Student: What surface does this 91-residue minibinder cover on its target, a DUF3572 family protein?

Target: MRRDPGNTRNSRPQAEETAAAILGWLANEPDMLGRFLALSGVQPNQMRNAVNDPGFLAGMIDFLMGHEPTLLAFCEATDTKPETVAAASHHYSGPGLDSGDY

Starting binder: SKKSELRKLALALLLIIIMIYFYPDSYDEAFEIFKEIAEENPEFSEVVDEVDELLEEFKREREEAKSEEEMKEALRKAVRKFIRIIEKFLQ

Backbone model:
């Protein structure tokens, strides 16, 4: 069943909004942000394209989701549901299987 | 939408702040990227002008910082000012 062709809502604007909120929140946490950047391996010359790189954004979101107290702190601070964060991660991860769980 | 475009612009500008903080040997590149962003987004010139002032202040504060704690505080201050600028234009 297809979505309604007249529907103006889609998941891309919500994922973009969520990614912006996460990066803004992380920027107030310089130790945590520095840890993410180190883990990502991103170099200065790659930063220009990072916002357009789904892998970078997915990695940032997964970094947040990989530590539950951190995820919950973000969600509380920004009035965001954990399900919204997970949806944003899936949006940027592309066509891979998210089946590492049972 | 204009709000979606502003959010994408805001992400790019926030990464400039992050580059200046974490990669001081590449700050010339960060400012060149900022200039390109400004030239590509003339409809957001007021946002860009306010961010330009913020970046100059942040660069000075980073250069004058004498401790890691002062560096972190300079970043937090820059980010708070940045968020206020963006929120003003999203309303």
């Amino acid at each position: 069943m297809r979505r309604d062709p007249g529907n103006t809502r889609n998941s891309r604007p919500q994922a973009e909004e969520t990614a912006a909120a996460i990066l803004g929140w992380l920027a107030n946490e310089p130790d945590m942000l520095g840890r993410f950047l180190a883990l990502s391996g991103v170099q200065p010359n790659q930063m220009r394209n990072a916002v357009n790189d789904p892998g970078f954004l997915a990695g940032m979101i997964d970094f947040l989701m990989g530590h539950e107290p951190t995820l919950l702190a973000f969600c509380e601070a920004t009035d965001t549901k954990p399900e919204t964060v997970a949806a944003a991660s899936h949006h940027y991860s592309g066509p891979g299987l998210d089946s590492g769980d049972y | 939408s204009k709000k979606s475009e502003l959010r994408k612009l805001a992400l790019a500008l926030l990464l400039i702040i992050i580059m200046i903080y974490f990669y001081p040997d590449s700050y010339d590149e960060a400012f060149e990227i900022f200039k390109e962003i400004a030239e590509e987004n003339p409809e957001f010139s007021e946002v860009v002008d306010e961010v330009d002032e913020l970046l100059e202040e942040f660069k000075r504060e980073r250069e004058e910082a004498k401790s890691e704690e002062e560096m972190k505080e300079a970043l937090r201050k820059a980010v708070r000012k940045f968020i206020r600028i963006i929120e003003k234009f999203l309303q």

Tutor: A mostly helical, nonpolar patch including A20, L23, L33, L37, M47 and V51, bordered by charged residues such as E16, D31 and R48. The binder lays its first helix across the patch, while the following loop and helices 2 and 4 meet the edges. Every complex here is a model, and every binding outcome is a prediction from it, not a measurement.

Student: What does Y23->W do in the binder's loop after helix 1?

Tutor: It scores above the starting design and becomes the current lead. Tyrosine lies against the target's P44 and M47 and hydrogen-bonds to the backbone of V42. Tryptophan gives up that bond but keeps both neighbors, so a broader ring may be worth more here than the hydroxyl.

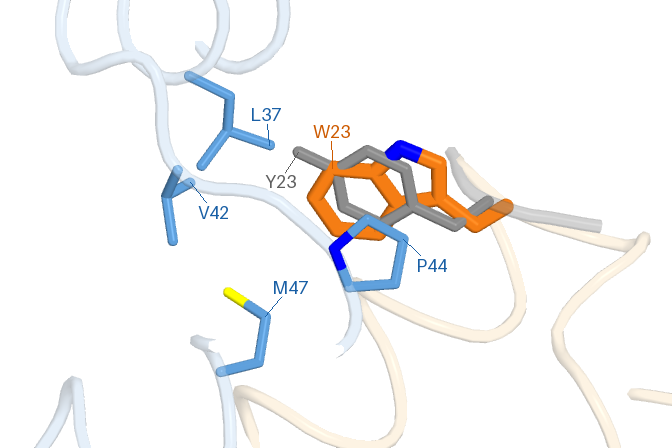
Y23->W beside target residues V42, P44 and M47, with the old side chain gray, the new one orange and the target's residues blue. Throughout, dashed lines are the polar contacts of just the one model drawn; the discussion ignores those that don't recur across predictions.

Student: And R7->Q, L11->T and L15->Y together in helix 1?

Tutor: That variant scores far below the current lead. Q7 adds a hydrogen bond to the target's E17, and Y15 trades contact with A50 for F56. T11 only grazes A20 and L23, where leucine rested against both and V51. A short polar residue plausibly covers that patch poorly, but the substitutions can't be judged separately.

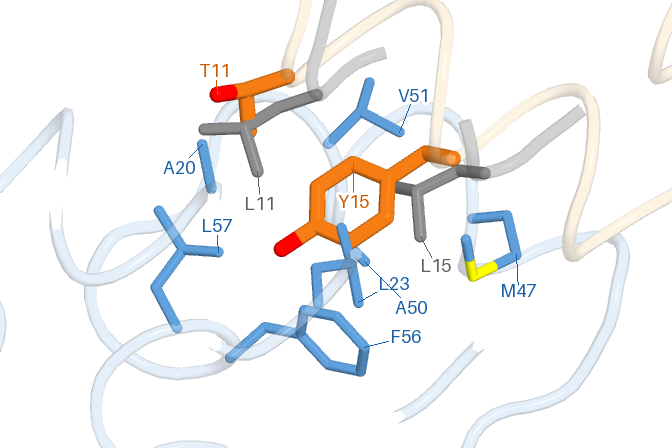
L11->T and L15->Y with target residues A20, L23, M47, V51 and F56.

Student: What about K8->R, which keeps the charge?

Tutor: It is expected to reduce affinity. Both side chains form a salt bridge with the target's E16, but lysine also nestles against that residue and arginine does not. The loss of that close fit may be the cost.

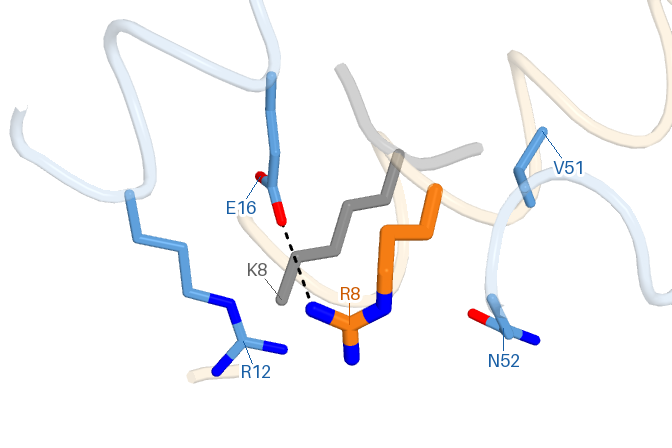
K8->R near target residues R12 and E16.

Student: How does L75->M fare in helix 4?

Tutor: It scores far below the current lead. Leucine sits against the target's P30, whereas methionine finds no lasting partner and the binder shifts. The binder's L14 gains contact with A27 and M60, and I18 with L37, but S4, R7 and K8 lose their hold on the target's E16 and E17. The branched leucine may help seat the whole binder.

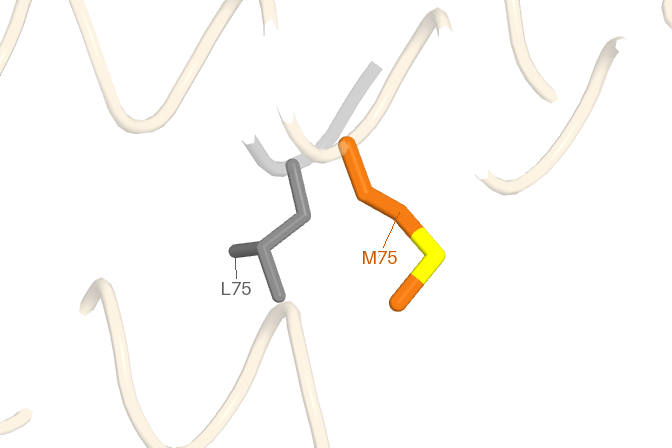
L75->M with the old binder overlaid on the new pose and no target residue near enough to draw.

Student: Suppose we combine L11->F, L15->E and W23->M.

Tutor: The combination is expected to reduce affinity sharply. F11 keeps leucine's partners. E15 hydrogen-bonds to the backbone of the target's R48 and still meets M47, but leaves L23, A50 and V51. M23 keeps P44 and exchanges M47 for N45. Elsewhere, contacts rearrange and the binder's K8 loses its salt bridge. A charge amid nonpolar residues is a reasonable suspect, though this variant doesn't isolate it.

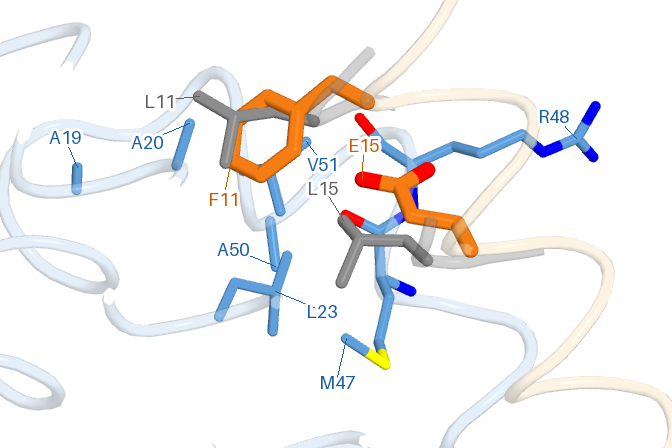
L11->F and L15->E among target residues A20, L23, M47, R48 and V51.

Student: What happens with L11->M alone?

Tutor: This is expected to enhance affinity, and it joins W23 in the current lead. Methionine retains the target's A20, L23 and V51 and also reaches A19. Its longer, flexible chain probably follows this nonpolar surface more closely.

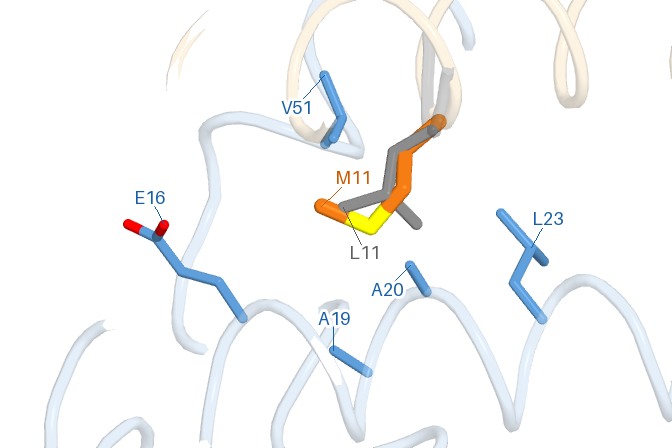
L11->M with target residues A19, A20, L23 and V51.

Student: And R76->N in helix 4?

Tutor: It scores about level with the current lead, so arginine stays. R76 hydrogen-bonds to the backbone of the target's N28, while asparagine merely brushes A27 and N28. That bond seems to add little.

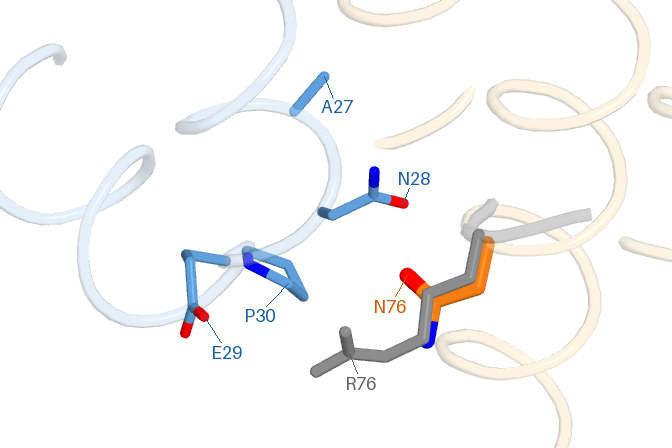
R76->N beside target residues A27 and N28.

Student: What about F22->L at the end of helix 1?

Tutor: A large reduction in affinity is predicted. Phenylalanine spans the target's P30, L33, G34 and L37, and leucine manages only a faint touch on L37. Glycine has no side chain, so G34 likely leaves room that a flat ring fills and leucine cannot.

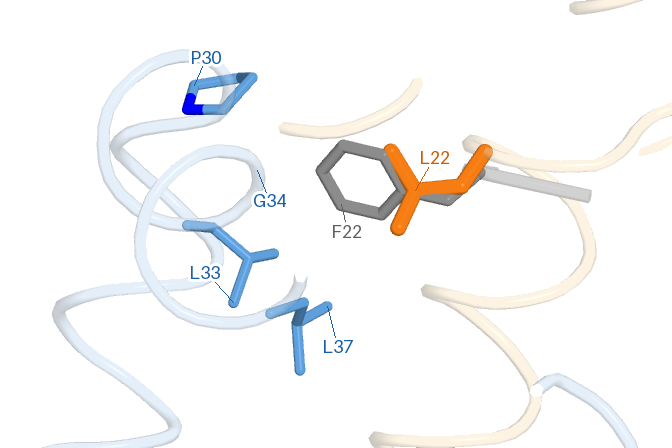
F22->L facing target residues P30, L33, G34 and L37.

Student: Back at position 76, how does R76->W do?

Tutor: It scores far below the current lead. Tryptophan leans on the target's N28 without making the backbone hydrogen bond. Asparagine lost that bond at no clear cost, so the contacts alone don't explain the drop. A bulky, rigid ring may fit this edge badly.

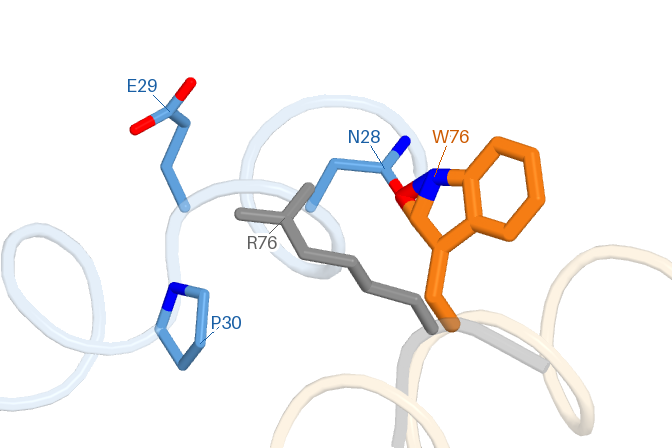
R76->W near target residues N28, E29 and P30.

Student: What does E40->D do in helix 2?

Tutor: Predicted affinity is essentially unchanged, and E40 is kept. Neither side chain has a persistent contact with the target, which fits the lack of effect.

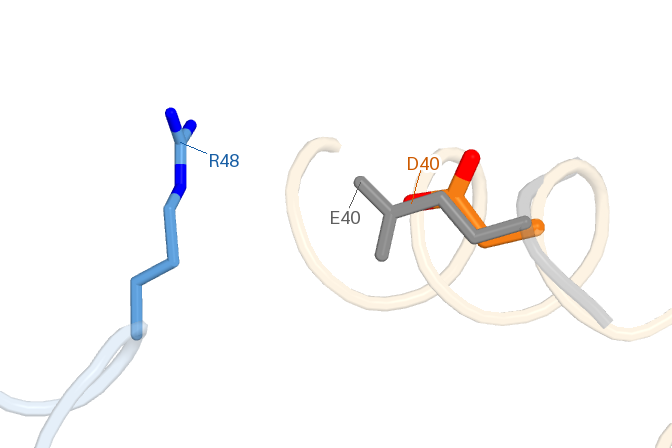
E40->D with target residue R48.

Student: And E36->I, on the same helix?

Tutor: That scores about the same as the current lead and isn't adopted. Glutamate forms a salt bridge with the target's R48, which isoleucine hardly reaches. Charge pairs at an interface's edge often contribute little, because water competes for both partners.

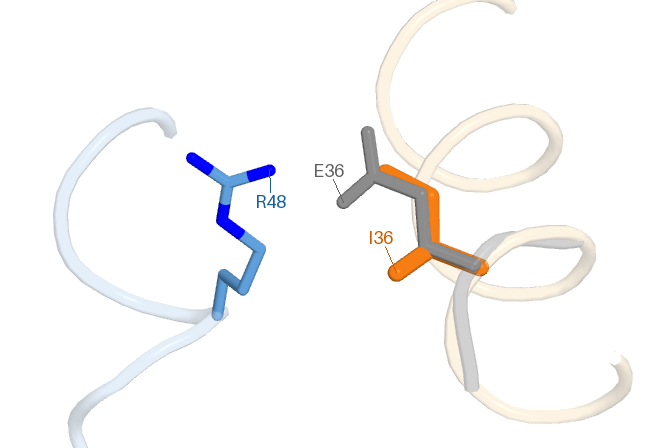
E36->I opposite target residue R48.

Student: How does E36->D compare?

Tutor: It also roughly ties with the current lead, which keeps E36. The shorter aspartate still pairs with the target's R48. With similar outcomes whether the bridge stays or goes, this position looks tolerant.

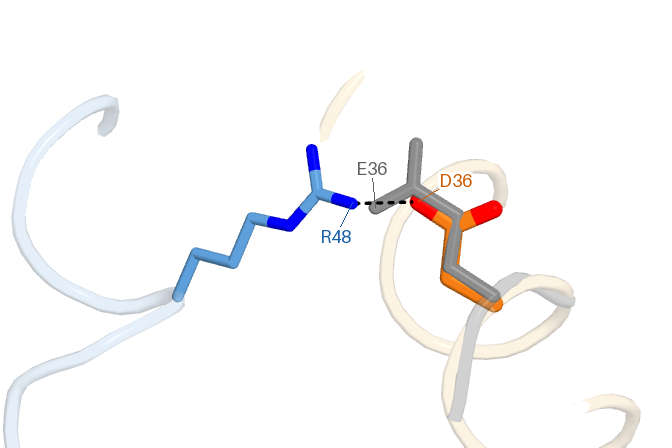
E36->D alongside target residue R48.

Student: What about S4->N, K8->S and I33->K together?

Tutor: They score below the current lead. N4 loses serine's hydrogen bond to the target's E16. K8, which in this lead sits near the positive R12, becomes a serine that skims V51. In helix 2, K33 stays against R48, as isoleucine did, and adds a hydrogen bond to the backbone of N45. The lost bond or the new positive charge beside R48 could be responsible, but neither is tested alone.

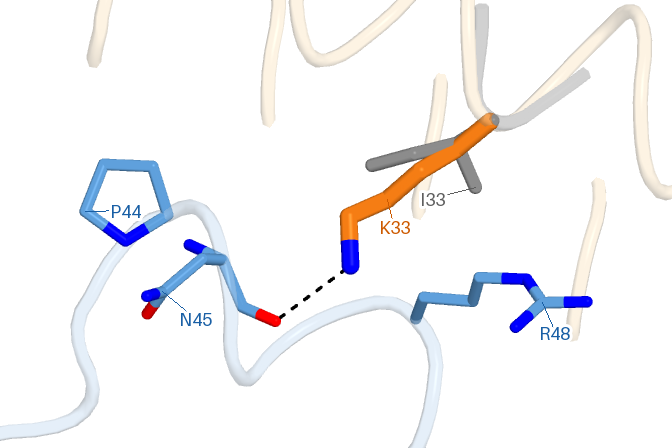
I33->K near target residues N45 and R48.

Student: What is the prediction for M11->E?

Tutor: It is expected to reduce affinity. Glutamate stays against the target's A20 and V51 and makes a hydrogen bond to the A20 backbone, but loses A19 and L23. The binder's S26 also settles against P44. Those gains apparently don't repay putting an acidic group on a nonpolar patch.

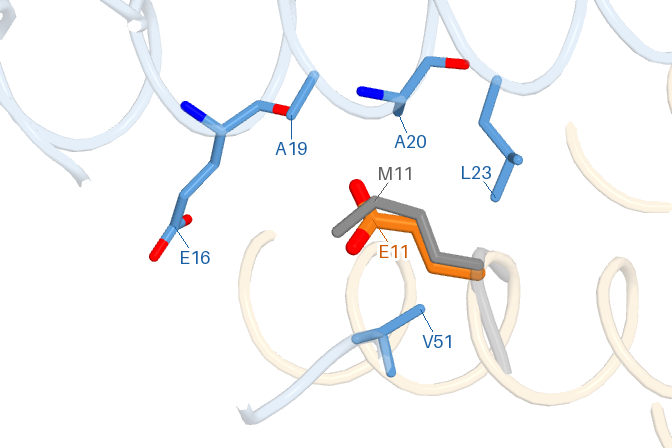
M11->E with target residues A19, A20, L23 and V51.

Student: And R7->Y, L9->I and S26->Y?

Tutor: This variant scores above the current lead and replaces it, carrying all three substitutions forward. Y7 lies along the target's E16 and E17, as arginine did, and position 9 has no stable target contact before or after. In the loop, Y26 rests against P44, which serine scarcely reached. Aromatic rings often stack well on proline, making that an attractive explanation, but the credit belongs to the set.

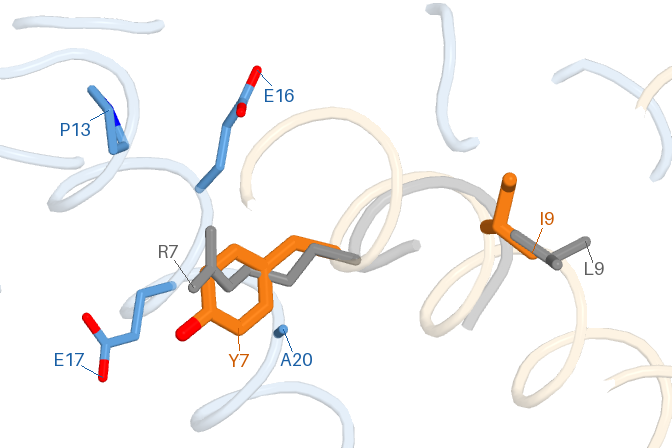
R7->Y and L9->I, with target residues P13, E16, E17 and A20.

Student: What do S4->Y, M11->L and Y26->V do?

Tutor: Together they are expected to reduce affinity greatly. Y4 lies against the target's R12 and E16 but lacks serine's hydrogen bond. L11 keeps A19, A20, L23 and L57 while losing V51. V26 still meets P44, though the binder's M19 no longer does. Leucine already scored below methionine at position 11, so it may contribute, but the shares are unknown.

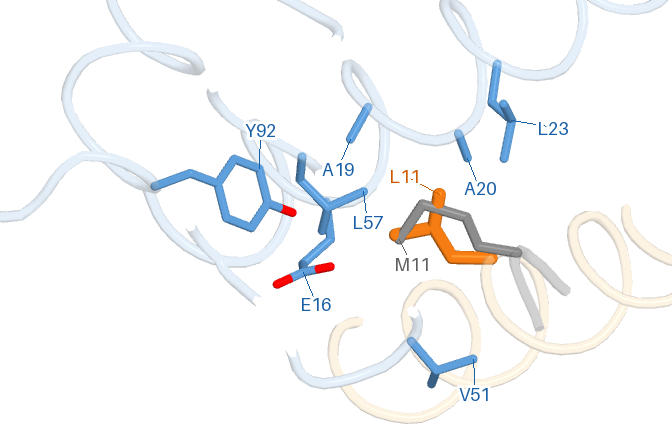
M11->L among target residues A19, A20, L23, V51 and L57.

Student: Which design comes out best overall?

Tutor: The one carrying R7->Y, L9->I, L11->M, Y23->W and S26->Y. It scores far above the starting design, and its interface is modeled with confidence.

Final binder: SKKSELYKIAMALLLIIIMIYFWPDYYDEAFEIFKEIAEENPEFSEVVDEVDELLEEFKREREEAKSEEEMKEALRKAVRKFIRIIEKFLQ

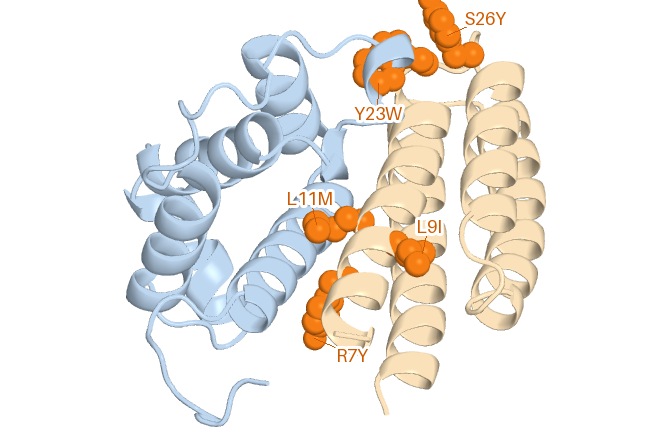
The whole final complex, with the target pale blue, the binder pale orange and side chains that differ from the start as orange spheres.

Student: So what does this target want from a binder?

Tutor: The predictions favor a nonpolar face on helix 1. Position 11 does best with a flexible methionine over the target's A19, A20, L23 and V51, with the binder's L14, L15, I18 and M19 continuing that face. Single substitutions also support phenylalanine at 22 over the target's L33, G34 and L37, tryptophan at 23 against P44 and M47, and leucine at 75 against P30. Tyrosines at 7 and 26 are favored only as part of a combination, and variants lacking the serine at 4 score lower, though always with other changes.

The edge is more forgiving at binder positions 36 and 40, and 76 accepts arginine or asparagine. The predictions argue against a charge at 11, a smaller aliphatic residue at 22, methionine at 75, tryptophan at 76 and arginine in place of lysine at 8. Above all, they discourage giving up close nonpolar contact for an extra hydrogen bond.